Q: Which surface of the target, glycine cleavage system H protein from Tuberaceae, does this minibinder cover?

Target: MASLLRSMLTRPVFKPTCAARAVVYRRNFTAGNYFLSKKYTEDHEWVLLSDPSKNIATIGITEYAQNALGEVVFVDLPEAETEFETGDVIGAVESVKSASDILSPVSGKVVESNQELSGTPKLINKSAEDDGWICKMEVNDPTQIETLMSKDAYDAYVKGGDH

Starting binder: DEERKRNKKIYQKYRKKYQEEFRKYRILIIKKLEKKGESYEELNKMFYEFPYSVKSEKDIKRFLKFLKKLAKKL

Computed backbone of the complex, before any changes:
């Protein structure tokens, strides 16, 4: 049996561990500590550690950024195997109205770019934060992602100023 | 292959110098094509493949000249 004794954490009357472990203790489920979620930059990129076992992160532009750009007509995609440092220009997104450089949110090496964007640039308008991803990178230090803004922080940042 | 990589490196050396002019004519041509109800898919294909054919800055200037002529023709 017994591996419920992982829960050596309280038992009762039975042992104190029983009941307190049933707490499964909420600290283990605090939102900030256990959610794998997108992180955001002030330059309107998002990053998600989409394959943590291989340190692979997926990178794109935010819904706010695609909305500000308007209809996307061209995407300059990074080439696979290219290494970038945080802040390097990895590509660009162009609309008839304007263009925006894409800055690397992390240090790493490009594994692949979203080739669907070369044929269908409007995918960014339809699905910027999902199917409209720009590239995937093998990140040199995945803890770098943890320092970036949460969704709530990014939303506050955008709301607090025109960027 | 190695020639394509070499060409791409040459293009990247000049990318910043020409990117605004390329963007200008890319957008101008796209607008003209859309006004005629035509696709700009082939234009984008040219831009994606062009860096791999650059052997010198002269090739970049020729491509820009071609874009200017295309924009005028449309």
């Amino acid at each position: 049996m017994a591996s419920l004794l992982r829960s050596m954490l309280t038992r009762p009357v039975f042992k104190p561990t029983c009941a307190a472990r049933a707490v499964v203790y909420r600290r283990n489920f605090t939102a900030g500590n256990y959610f794998l979620s997108k992180k955001y930059t002030e330059d309107h990129e998002w990053v998600l550690l989409s394959d943590p076992s291989k340190n692979i992160a997926t990178i794109g532009i935010t819904e706010y950024a695609q909305n500000a750009l308007g209809e996307v007509v061209f995407v300059d995609l990074p080439e696979a195997e290219t290494e970038f440092e945080t802040g390097d220009v990895i590509g660009a997104v162009e609309s008839v109205k304007s263009a925006s450089d894409i800055l690397s949110p992390v240090s790493g090496k490009v594994v692949e770019s979203n080739q669907e964007l070369s044929g269908t640039p409007k995918l960014i308008n339809k699905s910027a934060e999902d199917d409209g991803w720009i590239c995937k990178m093998e990140v040199n230090d995945p803890t770098q992602i943890e320092t970036l803004m949460s969704k709530d922080a990014y939303d506050a940042y955008v709301k607090g100023g025109d960027h | 292959d190695e020639e394509r990589k070499r060409n791409k490196k040459i293009y990247q050396k000049y990318r910043k110098k020409y990117q605004e002019e390329f963007r200008k004519y890319r957008i101008l041509i796209i607008k003209k094509l859309e006004k005629k109800g035509e696709s700009y898919e082939e234009l984008n294909k040219m831009f994606y493949e062009f860096p791999y054919s650059v052997k010198s800055e002269k090739d970049i200037k020729r491509f820009l000249k071609f874009l200017k002529k295309l924009a005028k023709k449309l």

A: Its two helices cover a hydrophobic patch formed by the target's Val73, Phe74 and Val96, bordered by the acidic Glu71, Asp76, Glu79 and Glu94. Every structure and binding effect described here is computed, not measured.

Q: Do the binder mutations R23N and Y48F make the association less stable?

A: Yes, it is predicted to be far less stable, with no reliable binding pose. In the starting design, Arg23 lies against target Glu94 and Ala99, while Tyr48 touches target Phe74 and Ser118 and hydrogen-bonds to the Val75 backbone. Losing either arginine's reach or tyrosine's hydroxyl could matter.

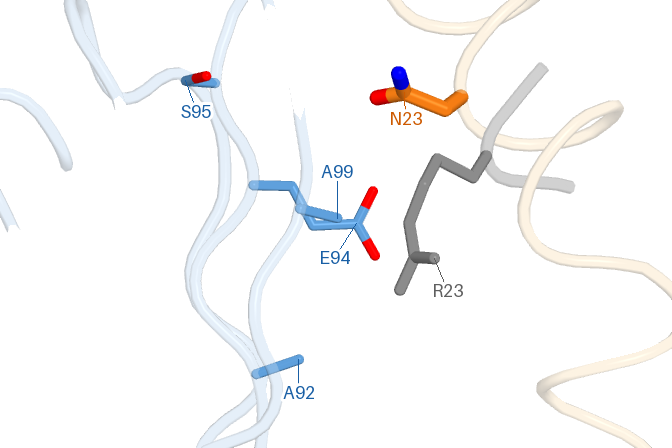
R23N near target Glu94 and Ala99, with the old side chain gray, the new one orange and target residues blue. These views use one predicted model apiece and draw its polar contacts as dashes; the text counts only contacts that most of the models share.

Q: How does the K8R, Y48L mutant compare with the starting design?

A: It outperforms it in predicted affinity and becomes the current lead. Leu48 rests on target Phe74, Asp76 and Leu77, while position 8 loses its salt bridge to target Glu79. The binder shifts, its Arg4 now pairing with Glu79 and its Lys16 with target Asp101. The gain may reflect this whole rearrangement.

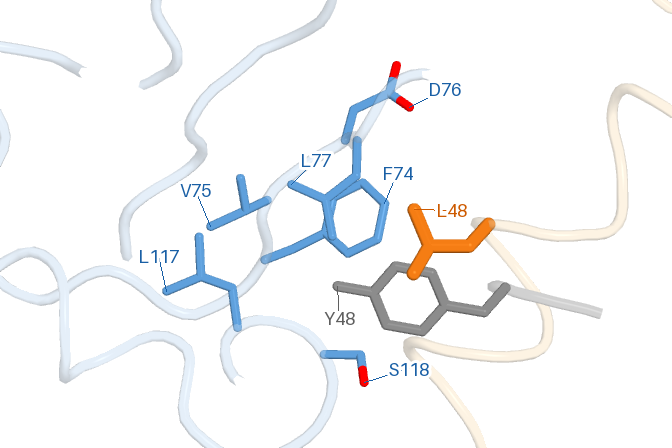
Y48L beside target Phe74, Asp76 and Leu77.

Q: Do E34N and N44W improve binding?

A: No, a large regression is predicted. Asn34 removes a like-charge pairing with target Glu71. However, Trp44 trades Asn44's hydrogen bonds to the target's Val73 and Ser118 backbones for bulky packing, and binder Ile30, Tyr40 and Glu41 lose contacts. The ring may be too large here.

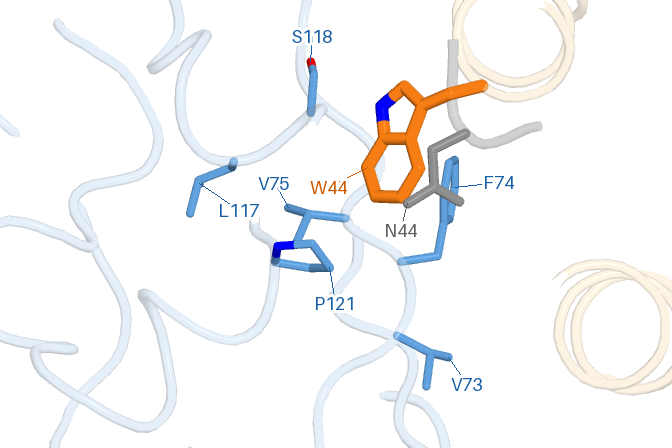
N44W among target Val73, Phe74, Ser118 and Pro121.

Q: Do E41K, K45E and L48Q weaken or strengthen binding?

A: Neither; predicted binding holds about steady, so the lead stays. Gln48 gives up packing on target Phe74 and Asp76 but hydrogen-bonds to the Leu77 backbone, possibly an even trade. Position 41 still touches target Gly119, and position 45 still only grazes target Ser118.

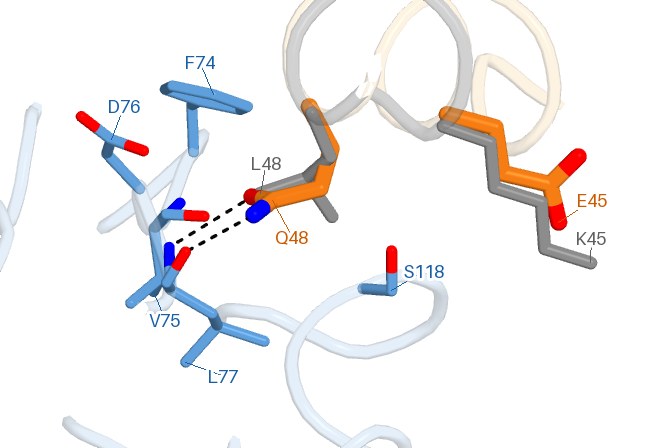
L48Q and K45E near target Leu77 and Ser118.

Q: Does combining Q12D, E41K and L48Q destabilize the complex?

A: No, it is predicted to become more stable, and this mutant is now the current lead. Gln48 again bonds to the target's Leu77 backbone, and Lys41 touches target Gly119. Position 12 has no lasting target contact before or after, so the contacts don't explain the advantage over the previous mutant.

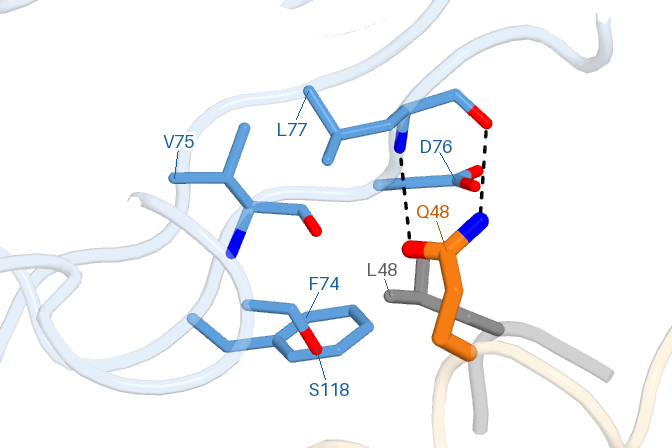
L48Q beside target Val75 and Leu77.

Q: How does R8K with R23S compare with the current lead?

A: It falls far short in predicted affinity. In this lead, Arg8 pairs with target Asp76, a bridge Lys8 doesn't keep. Arg23 lies along target Glu94 and Ser98 and hydrogen-bonds to the Ser95 and Val96 backbones. Ser23 manages only a hydrogen bond to Glu94, probably being too short to reach further.

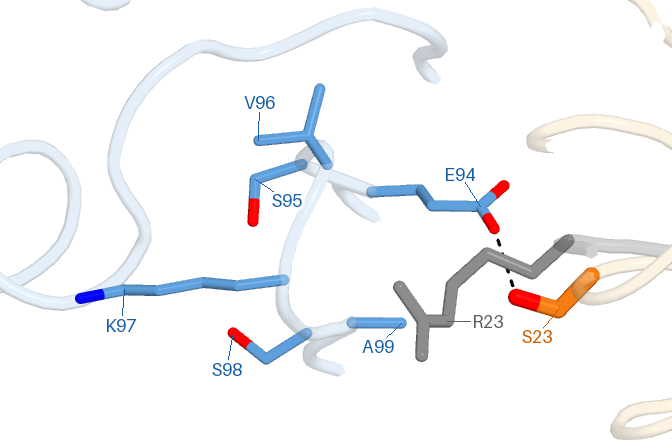
R23S facing target Glu94, Ser95, Val96 and Ser98.

Q: Are R8F and R15W an improvement?

A: No, they are a large predicted setback. Arg8 and Arg15 form salt bridges with target Asp76 and Asp101, respectively, and neither aromatic replacement finds a stable contact. Binder Lys16 also loses Asp101. This acidic edge seems to suit positive charge better than rings.

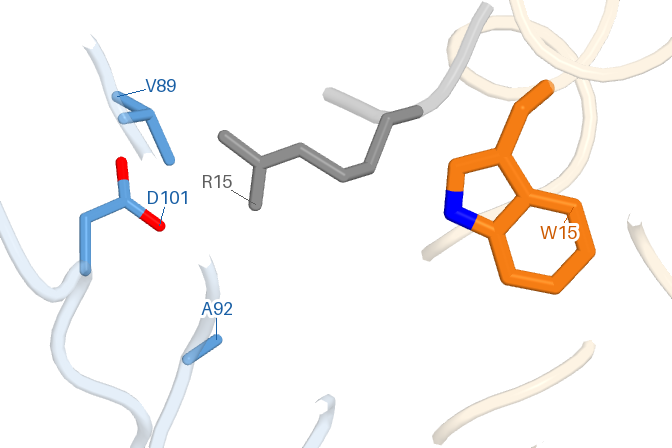
R15W near target Val89, Ala92 and Asp101.

Q: Do K5L, K31V and N44E strengthen or weaken binding?

A: They greatly weaken it in the prediction. Positions 5 and 31 have little or no target contact either way. Glu44 leaves target Phe74 and the Val73 backbone bond for Ser118 and Pro121. That loss, or the more negative charge facing an acidic target, could be responsible.

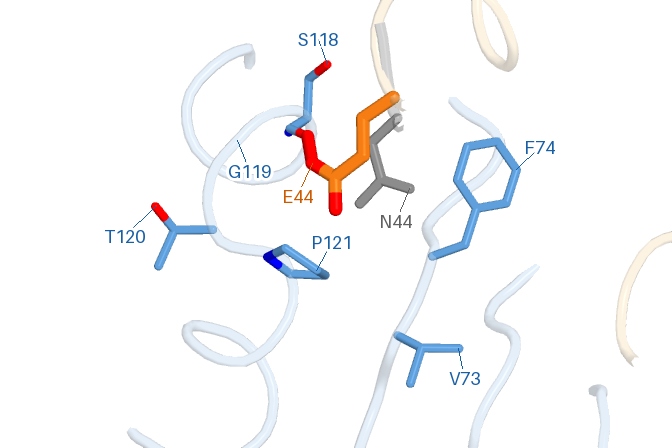
N44E among target Val73, Phe74, Ser118 and Pro121.

Q: Is the association less stable with N44H, K45T and Q48I?

A: Yes, much less, as modelled. His44 hydrogen-bonds to the backbone of target Ser118 instead of Val73, and Thr45 loses a faint touch on Ser118. Ile48 packs against target Phe74, but its hydrocarbon side chain cannot replace glutamine's bond to the Leu77 backbone.

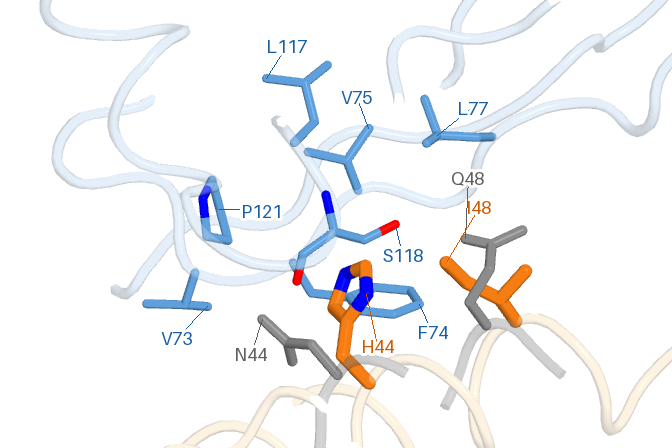
N44H and Q48I near target Val73, Phe74, Leu77 and Ser118.

Q: Where does the R15H, R23G, R26M mutant stand against the current lead?

A: Far below it in computed affinity, with no dependable pose. It removes Arg15's bridge to target Asp101, Arg23's backbone bonds, and Arg26, which rests on target Phe74 and pairs with Glu94. Their separate costs can't be distinguished.

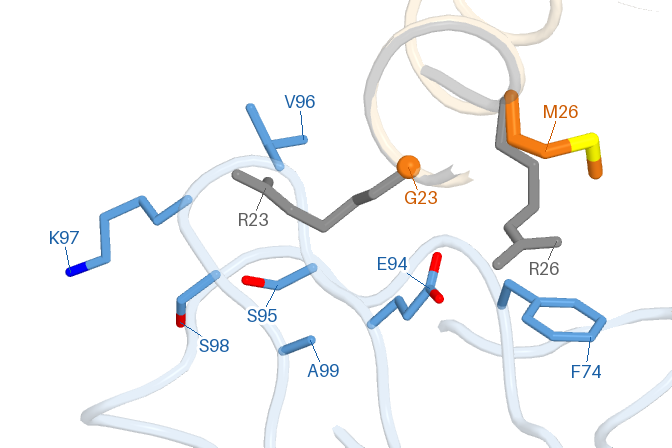
R23G and R26M, overlaid on the lead's pose, near target Phe74, Glu94 and Val96.

Q: Do R8E and K41M make a better binder?

A: No, a much worse one is predicted. Met41 keeps the contact with target Gly119, but Glu8 cannot pair with target Asp76. Binder Arg15 switches to Asp76, and both it and Lys16 lose target Asp101. Reversing the charge at position 8 plausibly unsettles this network.

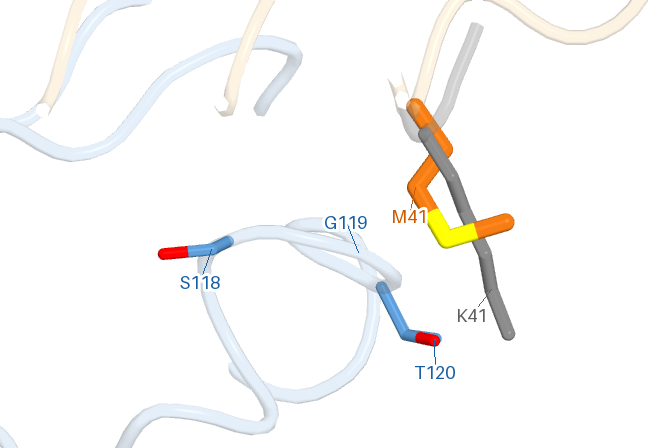
K41M beside target Ser118, Gly119 and Thr120.

Q: Is binding weaker or stronger with K31E and Y40W?

A: Far weaker by prediction, and the binder's placement becomes uncertain. In the lead, Lys31 has no persistent contact, and Tyr40 only brushes target Val73, Pro121 and Lys122. Those sparse contacts don't explain so large a drop.

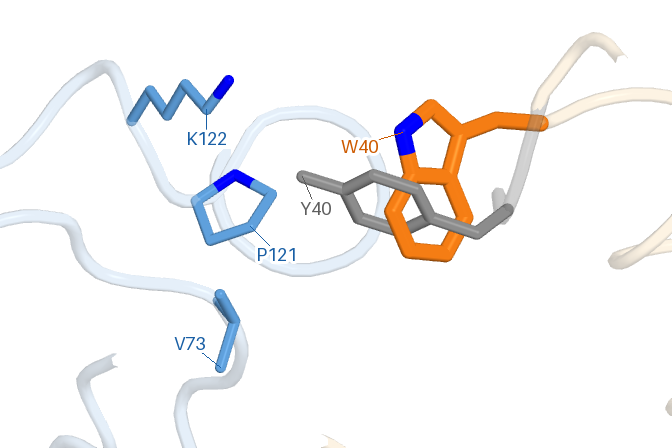
Y40W, overlaid on the lead's pose, near target Val73, Pro121 and Lys122.

Q: Do Q19E, N44D and Q48R make the complex less stable?

A: Yes, markedly so in the prediction, which finds no trustworthy pose. Gln19 lies near target Asp101, where glutamate might be repelled. Asn44 and Gln48 bond to the target's Val73 and Leu77 backbones, and aspartate at 44 has no side-chain donor to do so.

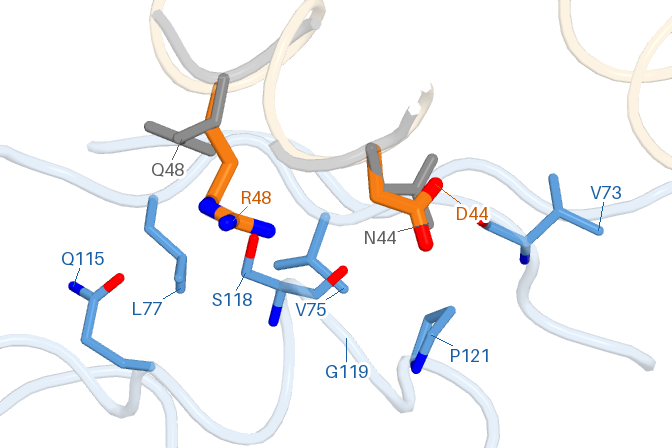
Q48R and N44D, overlaid on the lead's pose, near target Val73, Leu77 and Ser118.

Q: How does Q19E with E34D compare in affinity?

A: It is predicted to fall short of the current lead. Asp34 no longer sits close to target Glu71, but Glu19 loses glutamine's light contact with target Ala99 and Asp101. Negative charge near Asp101 may be unwelcome.

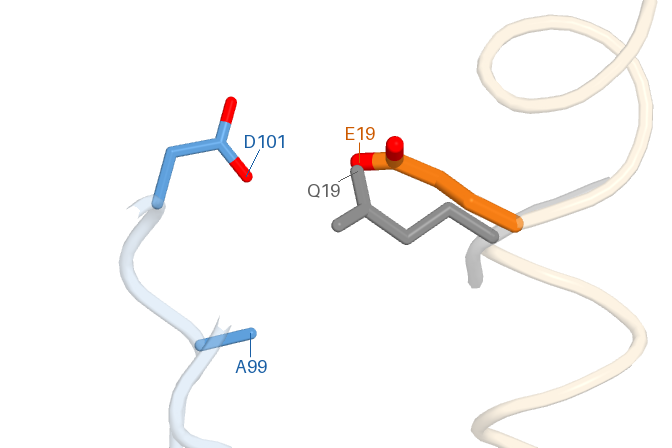
Q19E near target Ala99 and Asp101.

Q: Do N44G and Y52R improve on the current lead?

A: Yes, an improvement is predicted, and this mutant takes over as lead. Tyr52 merely rests on target Glu79, whereas Arg52 adds a salt bridge to it and a hydrogen bond to the Leu77 backbone. Gly44 gives up its hold on target Val73 and Phe74, but binder Tyr40 now bonds to the Val73 backbone. Glycine may leave room for a closer fit, though neither mutation is tested alone.

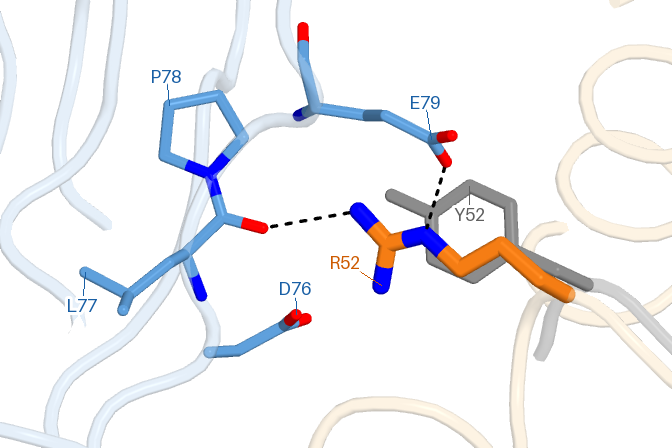
Y52R beside target Leu77 and Glu79.

Q: Do Q48V and R52H weaken or strengthen binding?

A: They weaken predicted binding. Val48 touches target Ser118 but loses Gln48's bonds to the Val75 and Leu77 backbones. His52 hydrogen-bonds to target Glu79, without arginine's salt bridge or Leu77 bond. Both shorter side chains leave that stretch of backbone less engaged, which probably accounts for the decline.

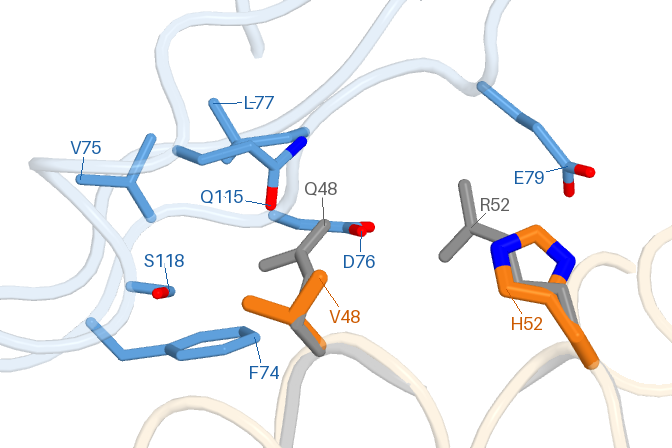
Q48V and R52H near target Val75, Leu77, Glu79 and Ser118.

Q: Do K16N, R23L and R26I destabilize the association?

A: Yes, severely in the prediction, leaving no credible pose. Lys16 and Arg26 supply the charges that pair with target Asp101 and Glu94. Leucine at 23 offers packing but no side-chain donors for the target's Ser95 and Val96 backbones.

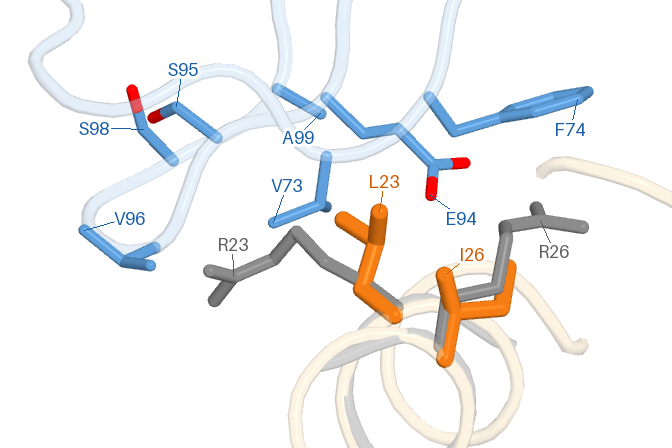
R23L and R26I, overlaid on the lead's pose, near target Phe74, Glu94 and Val96.

Q: How does the R23I, R26H mutant compare with the current lead?

A: It is predicted to bind far less well, again without a settled pose. Binder Lys16 is kept this time, so replacing the two arginines is enough. Isoleucine and mostly neutral histidine probably cannot match their reach and charge around target Glu94.

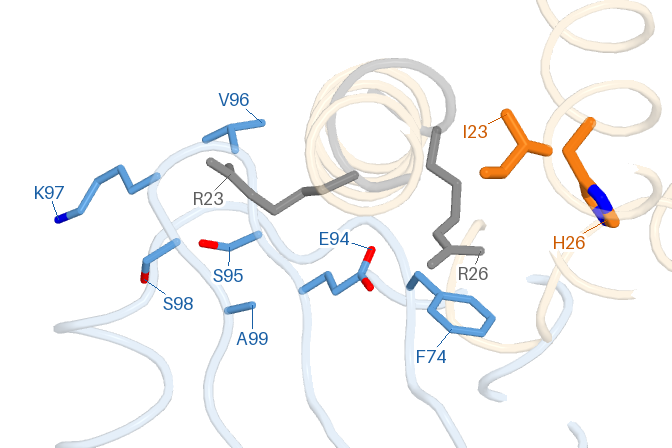
R23I and R26H, overlaid on the lead's pose, near target Phe74, Glu94 and Ser95.

Q: Which design is best overall?

A: The N44G, Y52R lead, which differs from the start by K8R, Q12D, E41K, N44G, Y48Q and Y52R. It has a confidently modelled interface and far better predicted binding than the starting design.

Final binder: DEERKRNRKIYDKYRKKYQEEFRKYRILIIKKLEKKGESYKELGKMFQEFPRSVKSEKDIKRFLKFLKKLAKKL

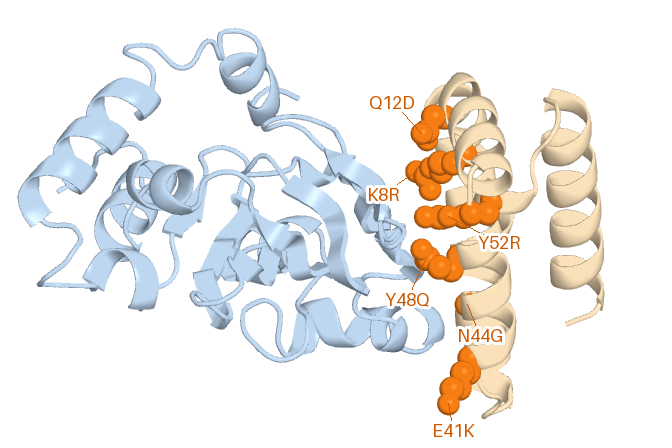
The whole final complex, with the target pale blue, the binder pale orange and side chains that differ from the start as orange spheres.

Q: What does this target want from a binder?

A: The predictions favor a hydrophobic center ringed by long, positive side chains. Binder Ile27, Ile30 and Phe47 cover target Val73, Phe74 and Val96. Arg23 bonds to the target's Ser95 and Val96 backbones, and Arg26 pairs with target Glu94. Binder Arg4 and Arg52 meet target Glu79, Arg8 meets Asp76, and Arg15 and Lys16 meet Asp101. Hydrogen-bond donors also suit the target's exposed backbone: binder Tyr40 at Val73, and Gln48 at Val75 and Leu77, with glycine at 44 between them.

The predictions disfavor replacing Arg23 or Arg26, stripping positive charge from positions 8, 15 and 16, placing acids at 19 or 44, and putting rings at 44. Because every mutant combines changes, these preferences are inferences from the overall pattern.